The target was the N-terminal Ig-like domain of a bacterial protein from glycoside hydrolase family 13. Its site combined β-strands, whose backbone offered hydrogen bonds to a partner, with loops bearing hydrophobic and acidic side chains.

Target sequence: MELTAIYHRPESEYAYLYKEDQLHIRIRTKINDVQKVILHYGDPFIFIEDKYEAKKEMTKVTSDALFDYWQITVSVDFLRIQYLFELLDKEGKGIFM

Starting minibinder, 80 residues: GEEEEIIIFIIFPEDDDDDGGYDRIVIILRIIRDENGRILDMRARVIIKNPRLFRRAREYLEFIARRYNAVINEIIFELQ

Predicted starting complex, target first:
């Protein structure tokens, strides 16, 4: 997995609020390098011991010659959210970012 | 050690001066852990566009430090 090709930045086209209750999230990976991207998300001030409240698979929405682009829209029901990414390679080995 | 990055959005309802959305505090929290899961280092970058949120952002960082039972070794504030 090519770590230097992975890109995410909040407060950009890669993460922005649409209305007060929807967060658009995008992450970039090297073309054909990452098999699955899972967003883990939940409330930053209610910690569940074993993990975030929710996880959802992101969708590969487009690609160019160098990169794959993954996207999801999640609801922000209580005006706060935390998230991180789990990236799985073709062998099923994962990293958290 | 293993490094993880957690993104936190805290959103404040409608603001009269808001040109393109709602006021918010965005925290980029970086945590480095040892092999046993113990926190070795925790650092924060905080993005705000409204300086009136600075005190509120510090309050959230103090809460985060308490919940992780760790010290935030470096805090960087980024104004729009």

All structures and outcomes here were computed by a prediction model, not measured, and real binding may differ.

At the outset, the binder's first strand paired through I7, F9 and I11 with the backbone of target Y83, I81 and L79. Its helix rested against target F45 and F47, and its other strands covered target P10 and E11. Each round made substitutions in the best design so far, the incumbent.

## Round 1: position 60

The substitution was Y to W at position 60, where the helix's tyrosine lay against target F45. So edited, the binder was predicted to bind more strongly, and it became the incumbent. W60 reached target P44 and R80 as well as F45, suggesting that the larger ring covered this patch more fully.

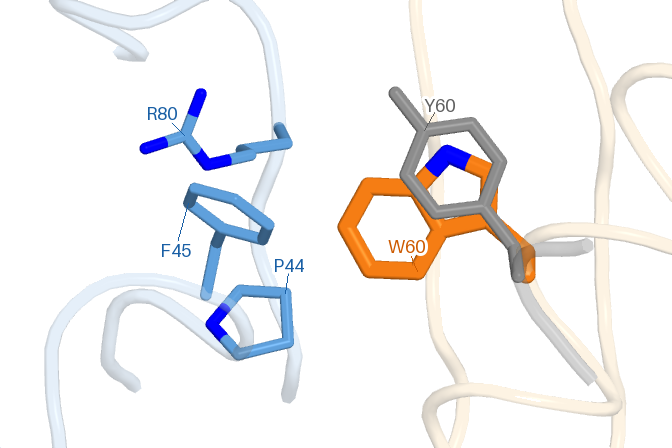
Y (gray) to W (orange) at position 60, with target P44, F45 and R80 in blue. These views use one predicted model apiece and draw its polar contacts as dashes; some don't hold up in repeat predictions, and the text doesn't count them.

## Round 2: positions 8 and 22

I to M at position 8 was paired with Y to N at position 22. I8 had touched target P44, while Y22 had leaned on target L17 and hydrogen-bonded to its backbone. In the model, the pair seemed highly unfavorable to binding. M8 only grazed target M97, N22 held no steady contact, and the binder shifted, breaking the backbone bond from I7 to target Y83.

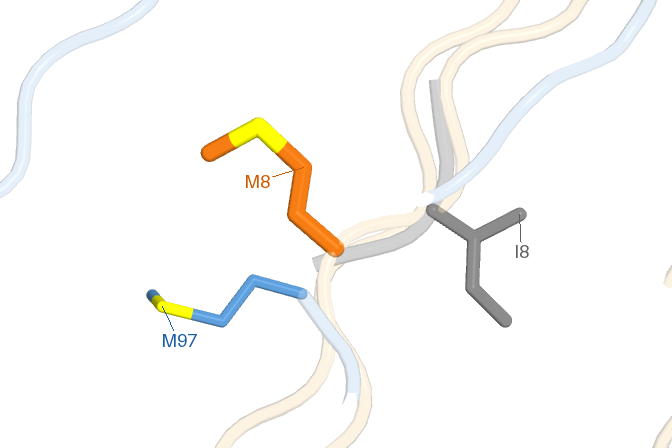
I to M at position 8 near target M97, with the old binder overlaid on the new pose.

## Round 3: positions 6, 7, 10 and 28

This round combined I to L at position 6, I to F at 7, I to E at 10 and I to W at 28. I6 had contacted target Q82, I7 target P10 and Y83, and I28 target P10; I10 had skimmed target L79 and R80. Set against the incumbent, the variant was a far weaker predicted binder. It could not be placed reliably, so crowding of target P10 by the new rings remained a conjecture.

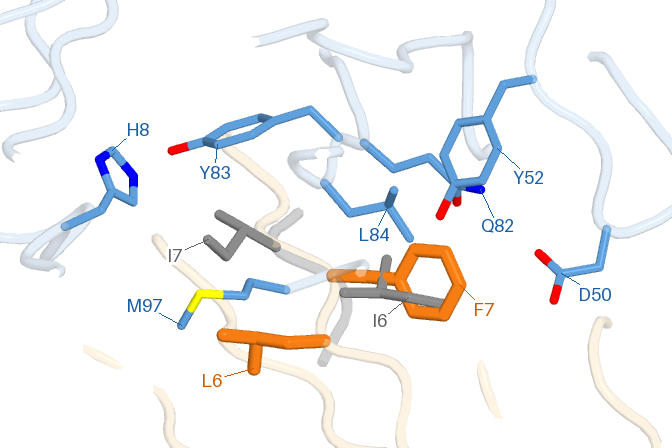
I to F at position 7 and I to L at 6, overlaid on the earlier pose near target Q82, Y83 and L84.

## Round 4: positions 45, 63, 67 and 80

The substitutions were R to K at position 45, F to V at 63, R to Q at 67 and Q to V at 80. Target E11 had formed a salt bridge with binder R45 and a hydrogen bond with binder Q80. F63 had rested on target F45, and R67 had brushed target I48 and E49. With these installed, the binder was expected to prove greatly inferior. V63 still met target F45, but K45 and V80 disengaged and W60 lost target P44 and R80. Either loss could have contributed.

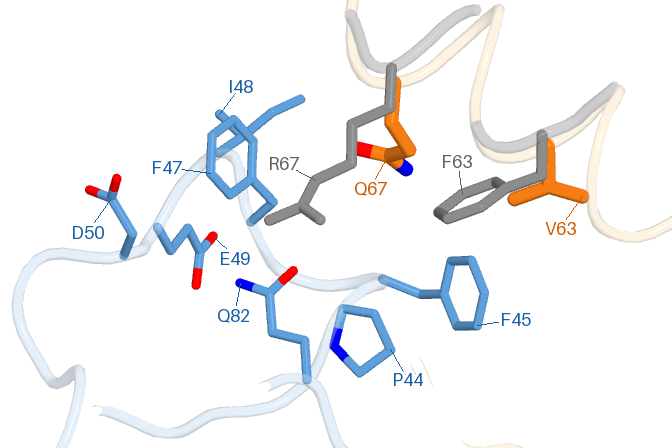
R to Q at position 67 and F to V at 63, beside target F45, I48 and E49.

## Round 5: positions 5, 9, 19 and 22

E to Q at position 5 came with F to Y at 9, D to E at 19 and Y to A at 22. E5 had grazed target L84 and M97, F9 had touched target A15 and L23, Y22 had held target L17, and D19 had no steady partner. The edited binder was predicted to bind about as strongly, and the incumbent stayed. Y9 hydrogen-bonded to target E11, while A22 met target E20 instead of L17; gains and losses may have cancelled.

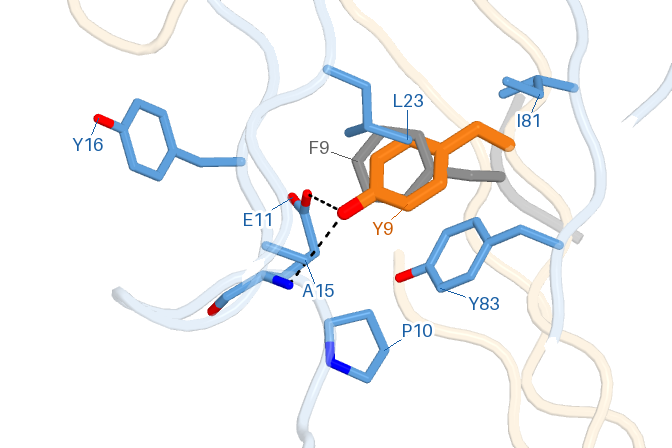
F to Y at position 9, among target P10, E11, L23 and Y83.

## Round 6: positions 5 and 8

E to R at position 5 and I to T at position 8 replaced residues that had, respectively, skimmed target L84 and M97 and pressed on target P44. The pair appeared favorable to predicted binding and was carried forward. R5 formed a salt bridge with target D50 and lay against target F96.

The strand also slipped by one residue. T8 took over from I7 the contacts with target P10 and Y83, including the backbone bond, and F9 now faced target P44 and Q82. Threonine suits β-strands, and arginine may have steadied the new register, but neither was tested alone.

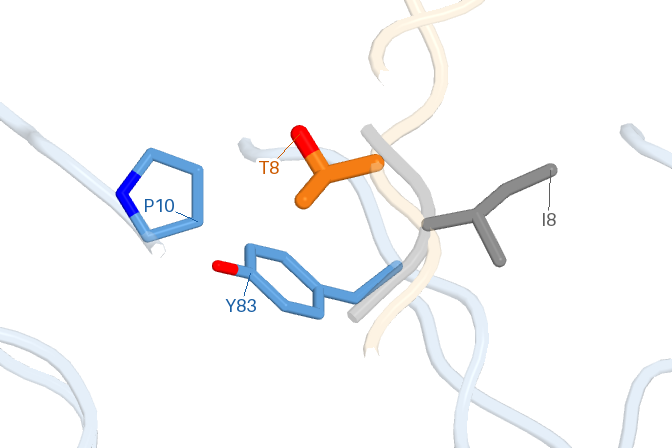
I to T at position 8 by target P10 and Y83, with the old binder overlaid on the new pose.

## Round 7: position 9

F to V at position 9 replaced the ring lying on target P44 and Q82. The variant was modelled as roughly equivalent to the incumbent and was not kept. V9 retained target P44 while binder I7 picked up target Q82, perhaps compensating.

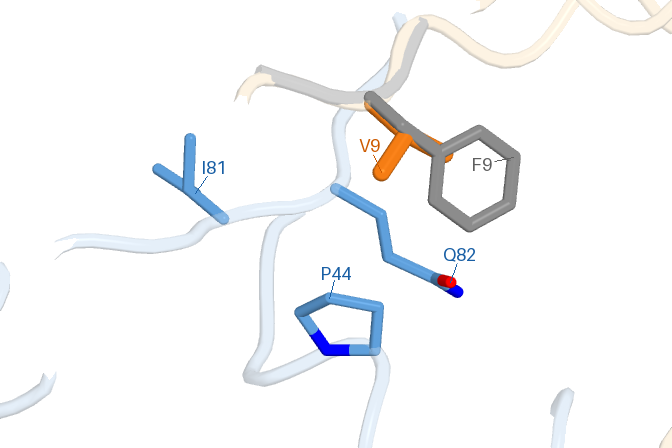
F to V at position 9, with target P44, I81 and Q82.

## Round 8: positions 12 and 67

F to Y at position 12 accompanied R to M at position 67. F12 had nestled among target L17, L23 and L79, and R67 had hydrogen-bonded to the backbone of target F45 and I46. With both installed, the binder was expected to be far inferior. No reliable pose emerged. A hydroxyl among leucines could be costly, as could methionine's inability to donate side-chain hydrogen bonds.

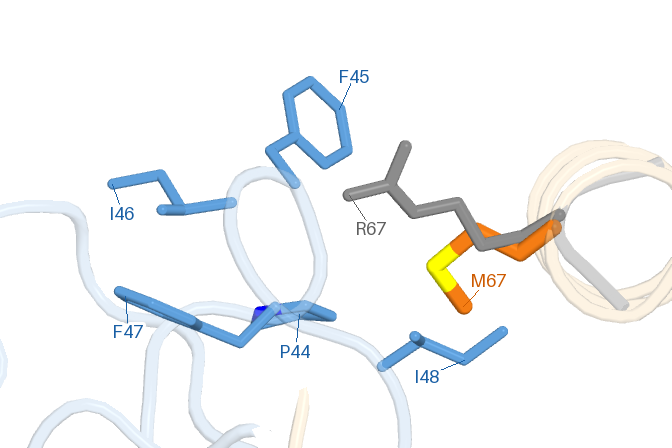
R to M at position 67, overlaid on the earlier pose near target F45, I46 and I48.

## Round 9: positions 5, 7, 11 and 22

The round brought R to I at position 5, I to V at 7, I to R at 11 and Y to F at 22. On the target, R5 had engaged D50 and F96, I7 had touched E49, I11 had grazed L79 and R80, and Y22 had met L17. Thus altered, the binder was predicted to bind much less strongly. The salt bridge vanished and I6 displaced T8 opposite target Y83, suggesting a poorer strand register.

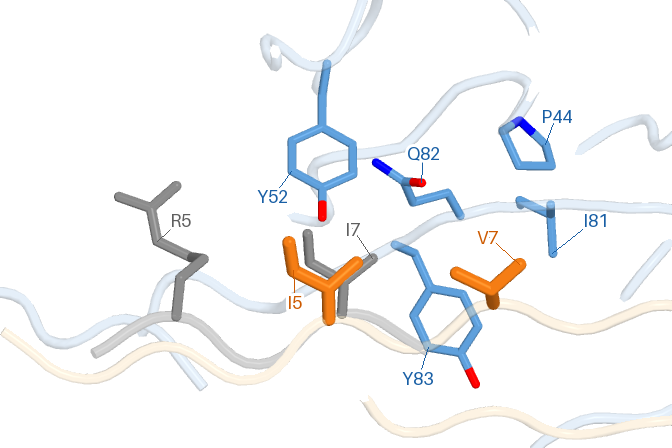
R to I at position 5 and I to V at 7 near target P44, Y52 and Q82, with the old binder overlaid on the new pose.

## Round 10: positions 6, 24, 33 and 68

I to L at position 6 joined R to M at 24, R to Y at 33 and Y to Q at 68. I6 had brushed target L84 and M97, and R24 had hydrogen-bonded to the backbone of target P10, S12 and A15. Target E49 had made a salt bridge with R33 and a hydrogen bond with Y68. The set seemed unfavorable to modelled binding. L6 settled against target M97, but those polar bonds all disappeared, which probably outweighed the gain.

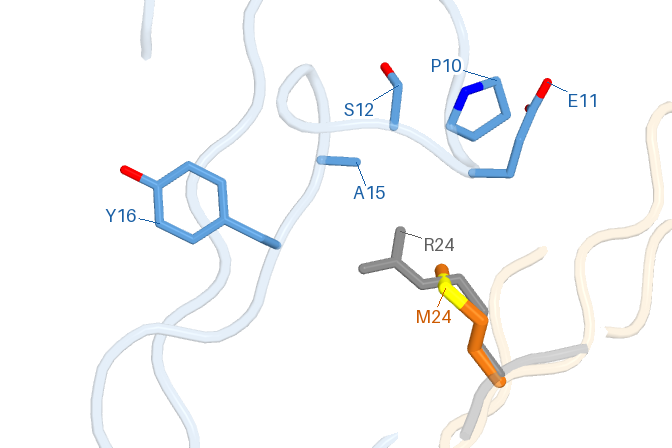
R to M at position 24, beside target P10, E11, S12 and A15.

## Round 11: positions 3, 60, 63 and 68

The substitutions were E to V at position 3, W to D at 60, F to R at 63 and Y to R at 68. E3 had no steady partner, W60 and F63 had covered target P44 and F45, and Y68 had lain on target I48 and E49. The variant was a stronger predicted binder than the incumbent and replaced it.

D60 and R63 still touched target F45, now joined by binder I64, while R67 moved from target I48 to F47. V3 stayed free, and R68 grazed target Q82. The helix may have seated better, although the contacts did not clearly explain the gain, especially with R63 near the like-charged target R80.

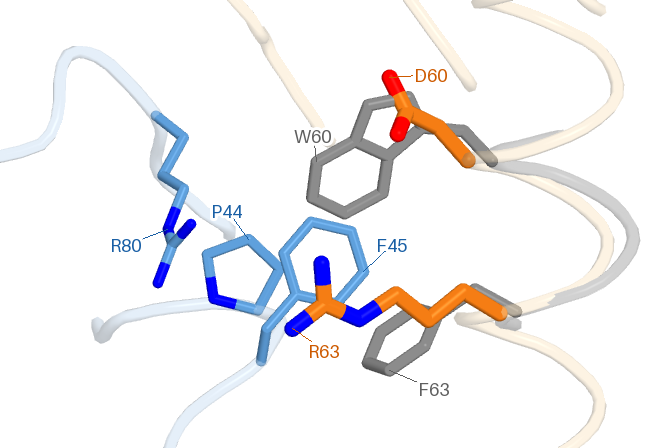
W to D at position 60 and F to R at 63, with target P44, F45 and R80.

## Round 12: position 14

E to P at position 14 altered a loop residue with no lasting target contact. With proline installed, the binder was expected to prove about equivalent, and the incumbent stood. P14 likewise found no partner, the likely reason.

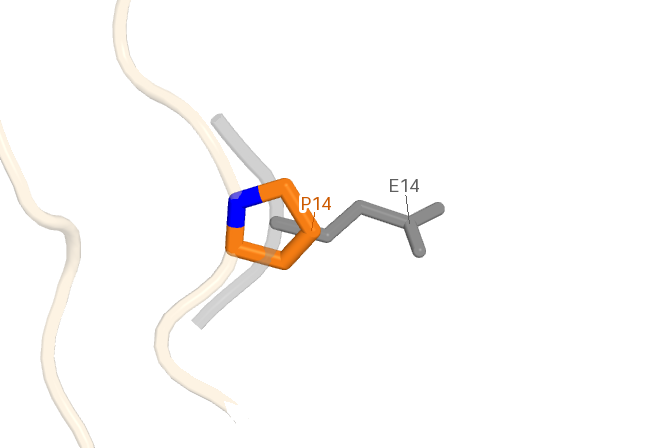
E to P at position 14, with no target residue near enough to draw.

## Round 13: positions 9 and 72

F to V at position 9 was combined with I to V at position 72. F9 had contacted target P44 and Q82, whereas I72 lay outside the interface. The binder was predicted to bind about as strongly, and neither change was retained. V9 kept both partners, so a small branched side chain apparently sufficed.

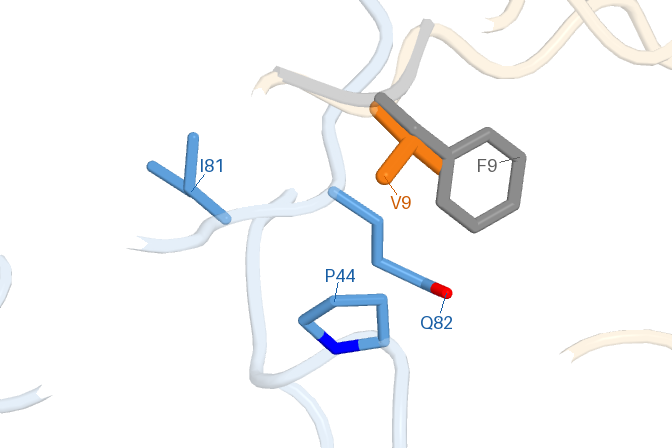
F to V at position 9, near target P44, I81 and Q82.

## Round 14: positions 5, 9, 22 and 68

R to I at position 5 came with F to T at 9, Y to F at 22 and R to L at 68. Their respective target partners had been F96, P44 with Q82, L17 and, faintly, Q82. The combination appeared strongly unfavorable to computed binding. The strand slid back, pairing I7 with target Y83 and T9 with target I81. Round 9 shared the substitutions at 5 and 22 and also slipped, casting suspicion on both without isolating either.

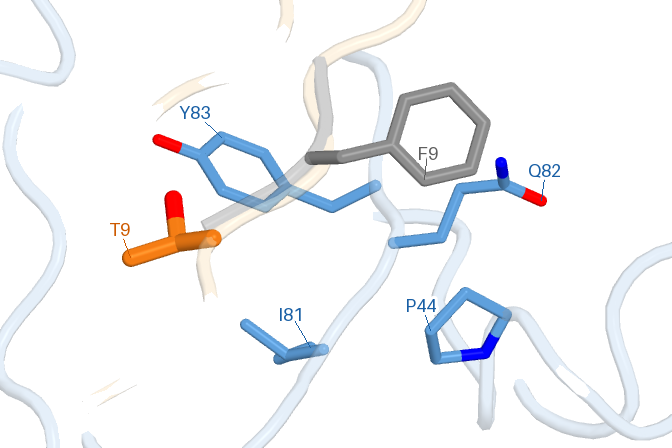
F to T at position 9, with target P44, I81, Q82 and Y83.

## Round 15: position 67

R to V at position 67 replaced an arginine that lay along target F45 and F47 and hydrogen-bonded to the F45 backbone. The variant was modelled as about equal to the incumbent, which remained. V67 scarcely reached either ring, but binder R68 gained hydrogen bonds to target Q82 and the P44 backbone, possibly making up the difference.

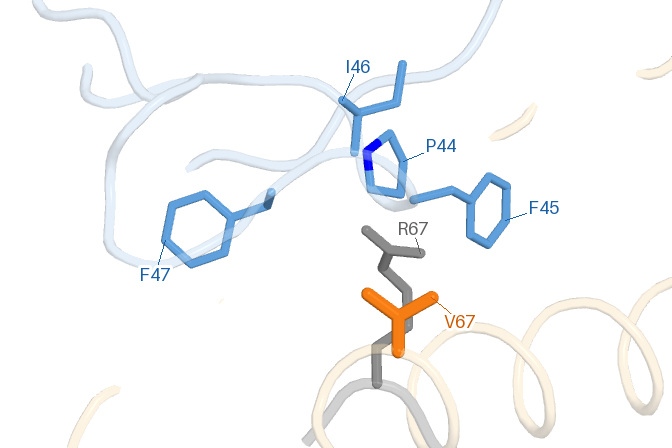
R to V at position 67, beside target F45, I46 and F47.

## Round 16: positions 6, 9, 10 and 63

This round made I to V at position 6, F to Y at 9, I to V at 10 and R to Y at 63. I6 had skimmed target Y83, L84 and M97; F9 had touched target P44 and Q82, I10 target P10 and Y83, and R63 target F45. With these installed, the binder was expected to prove inferior. Most contacts survived, but V10 lost target P10 and R67 no longer rested on target F45, so looser packing was a plausible cause.

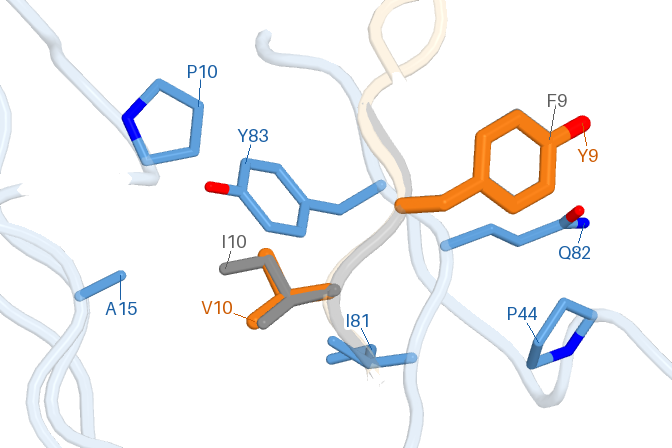
I to V at position 10 and F to Y at 9, among target P10, P44, Q82 and Y83.

## Round 17: position 10

I to Y at position 10 changed the side chain seated against target P10 and Y83. So edited, the binder was predicted to bind far less strongly. Y10 hydrogen-bonded to target E11 and reached target L23, but F12 lost that leucine and R24 lost its bonds to the backbone of target P10 and A15. The ring probably displaced its neighbors.

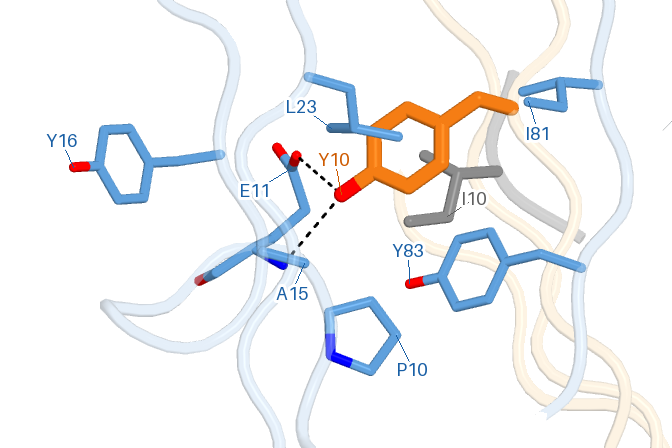
I to Y at position 10, with target P10, E11, L23 and Y83.

## Round 18: position 9

F to V at position 9 was tried alone in this incumbent, again replacing the ring on target P44 and Q82. It seemed inconsequential for predicted binding and was not adopted. V9 held both contacts, again implying that the ring was dispensable.

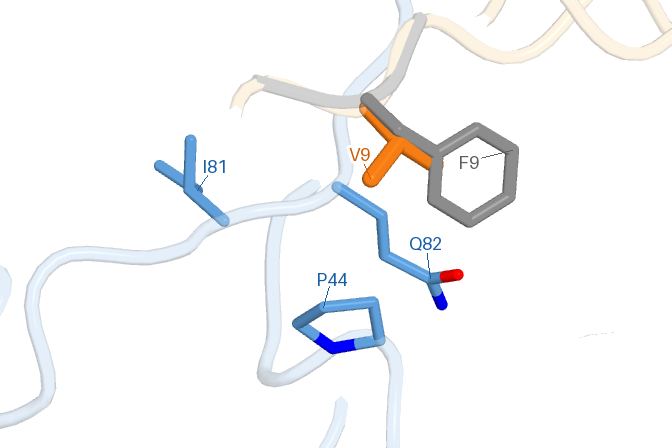
F to V at position 9, beside target P44, I81 and Q82.

## What the predictions favored

The best design came from round 11 and was predicted to bind far better than the start, with a confidently modelled interface. It differed from the start by V3, R5, T8, D60, R63 and R68.

Final sequence: GEVERIITFIIFPEDDDDDGGYDRIVIILRIIRDENGRILDMRARVIIKNPRLFRRAREDLERIARRRNAVINEIIFELQ

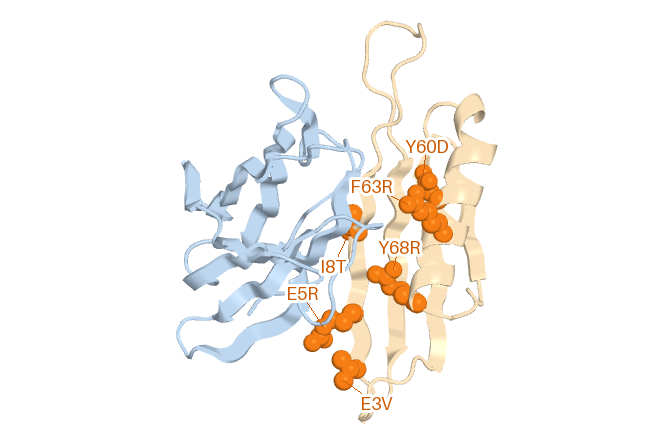
The final complex, with the target pale blue, the binder pale orange and side chains changed from the start as orange spheres.

The predictions favored a binder strand pairing through positions 8, 10 and 12 with the backbone of target Y83, I81 and L79. That register arrived with R5 and T8 together, and later variants that left it fared far worse. Position 10 suited a medium hydrophobic side chain, isoleucine, with tyrosine the clearest thing to avoid despite its added hydrogen bonds. Position 9 accepted phenylalanine or valine.

On the less direct evidence of grouped substitutions, the predictions also favored keeping phenylalanine at 12 among the target's leucines, tyrosine at 22 beside target L17, and arginine at 24 against the backbone around target P10. Variants stripped of several polar bonds to target E11, its neighbors or E49 did poorly.

The helix covered target F45 and F47 through positions 60, 63, 64 and 67. It needed no aromatic ring to do so: charged residues around I64 served in combination, and position 67 tolerated valine. The predictions thus allowed latitude in the helix while favoring a strand held in register, with side chains sized to fit beside their neighbors.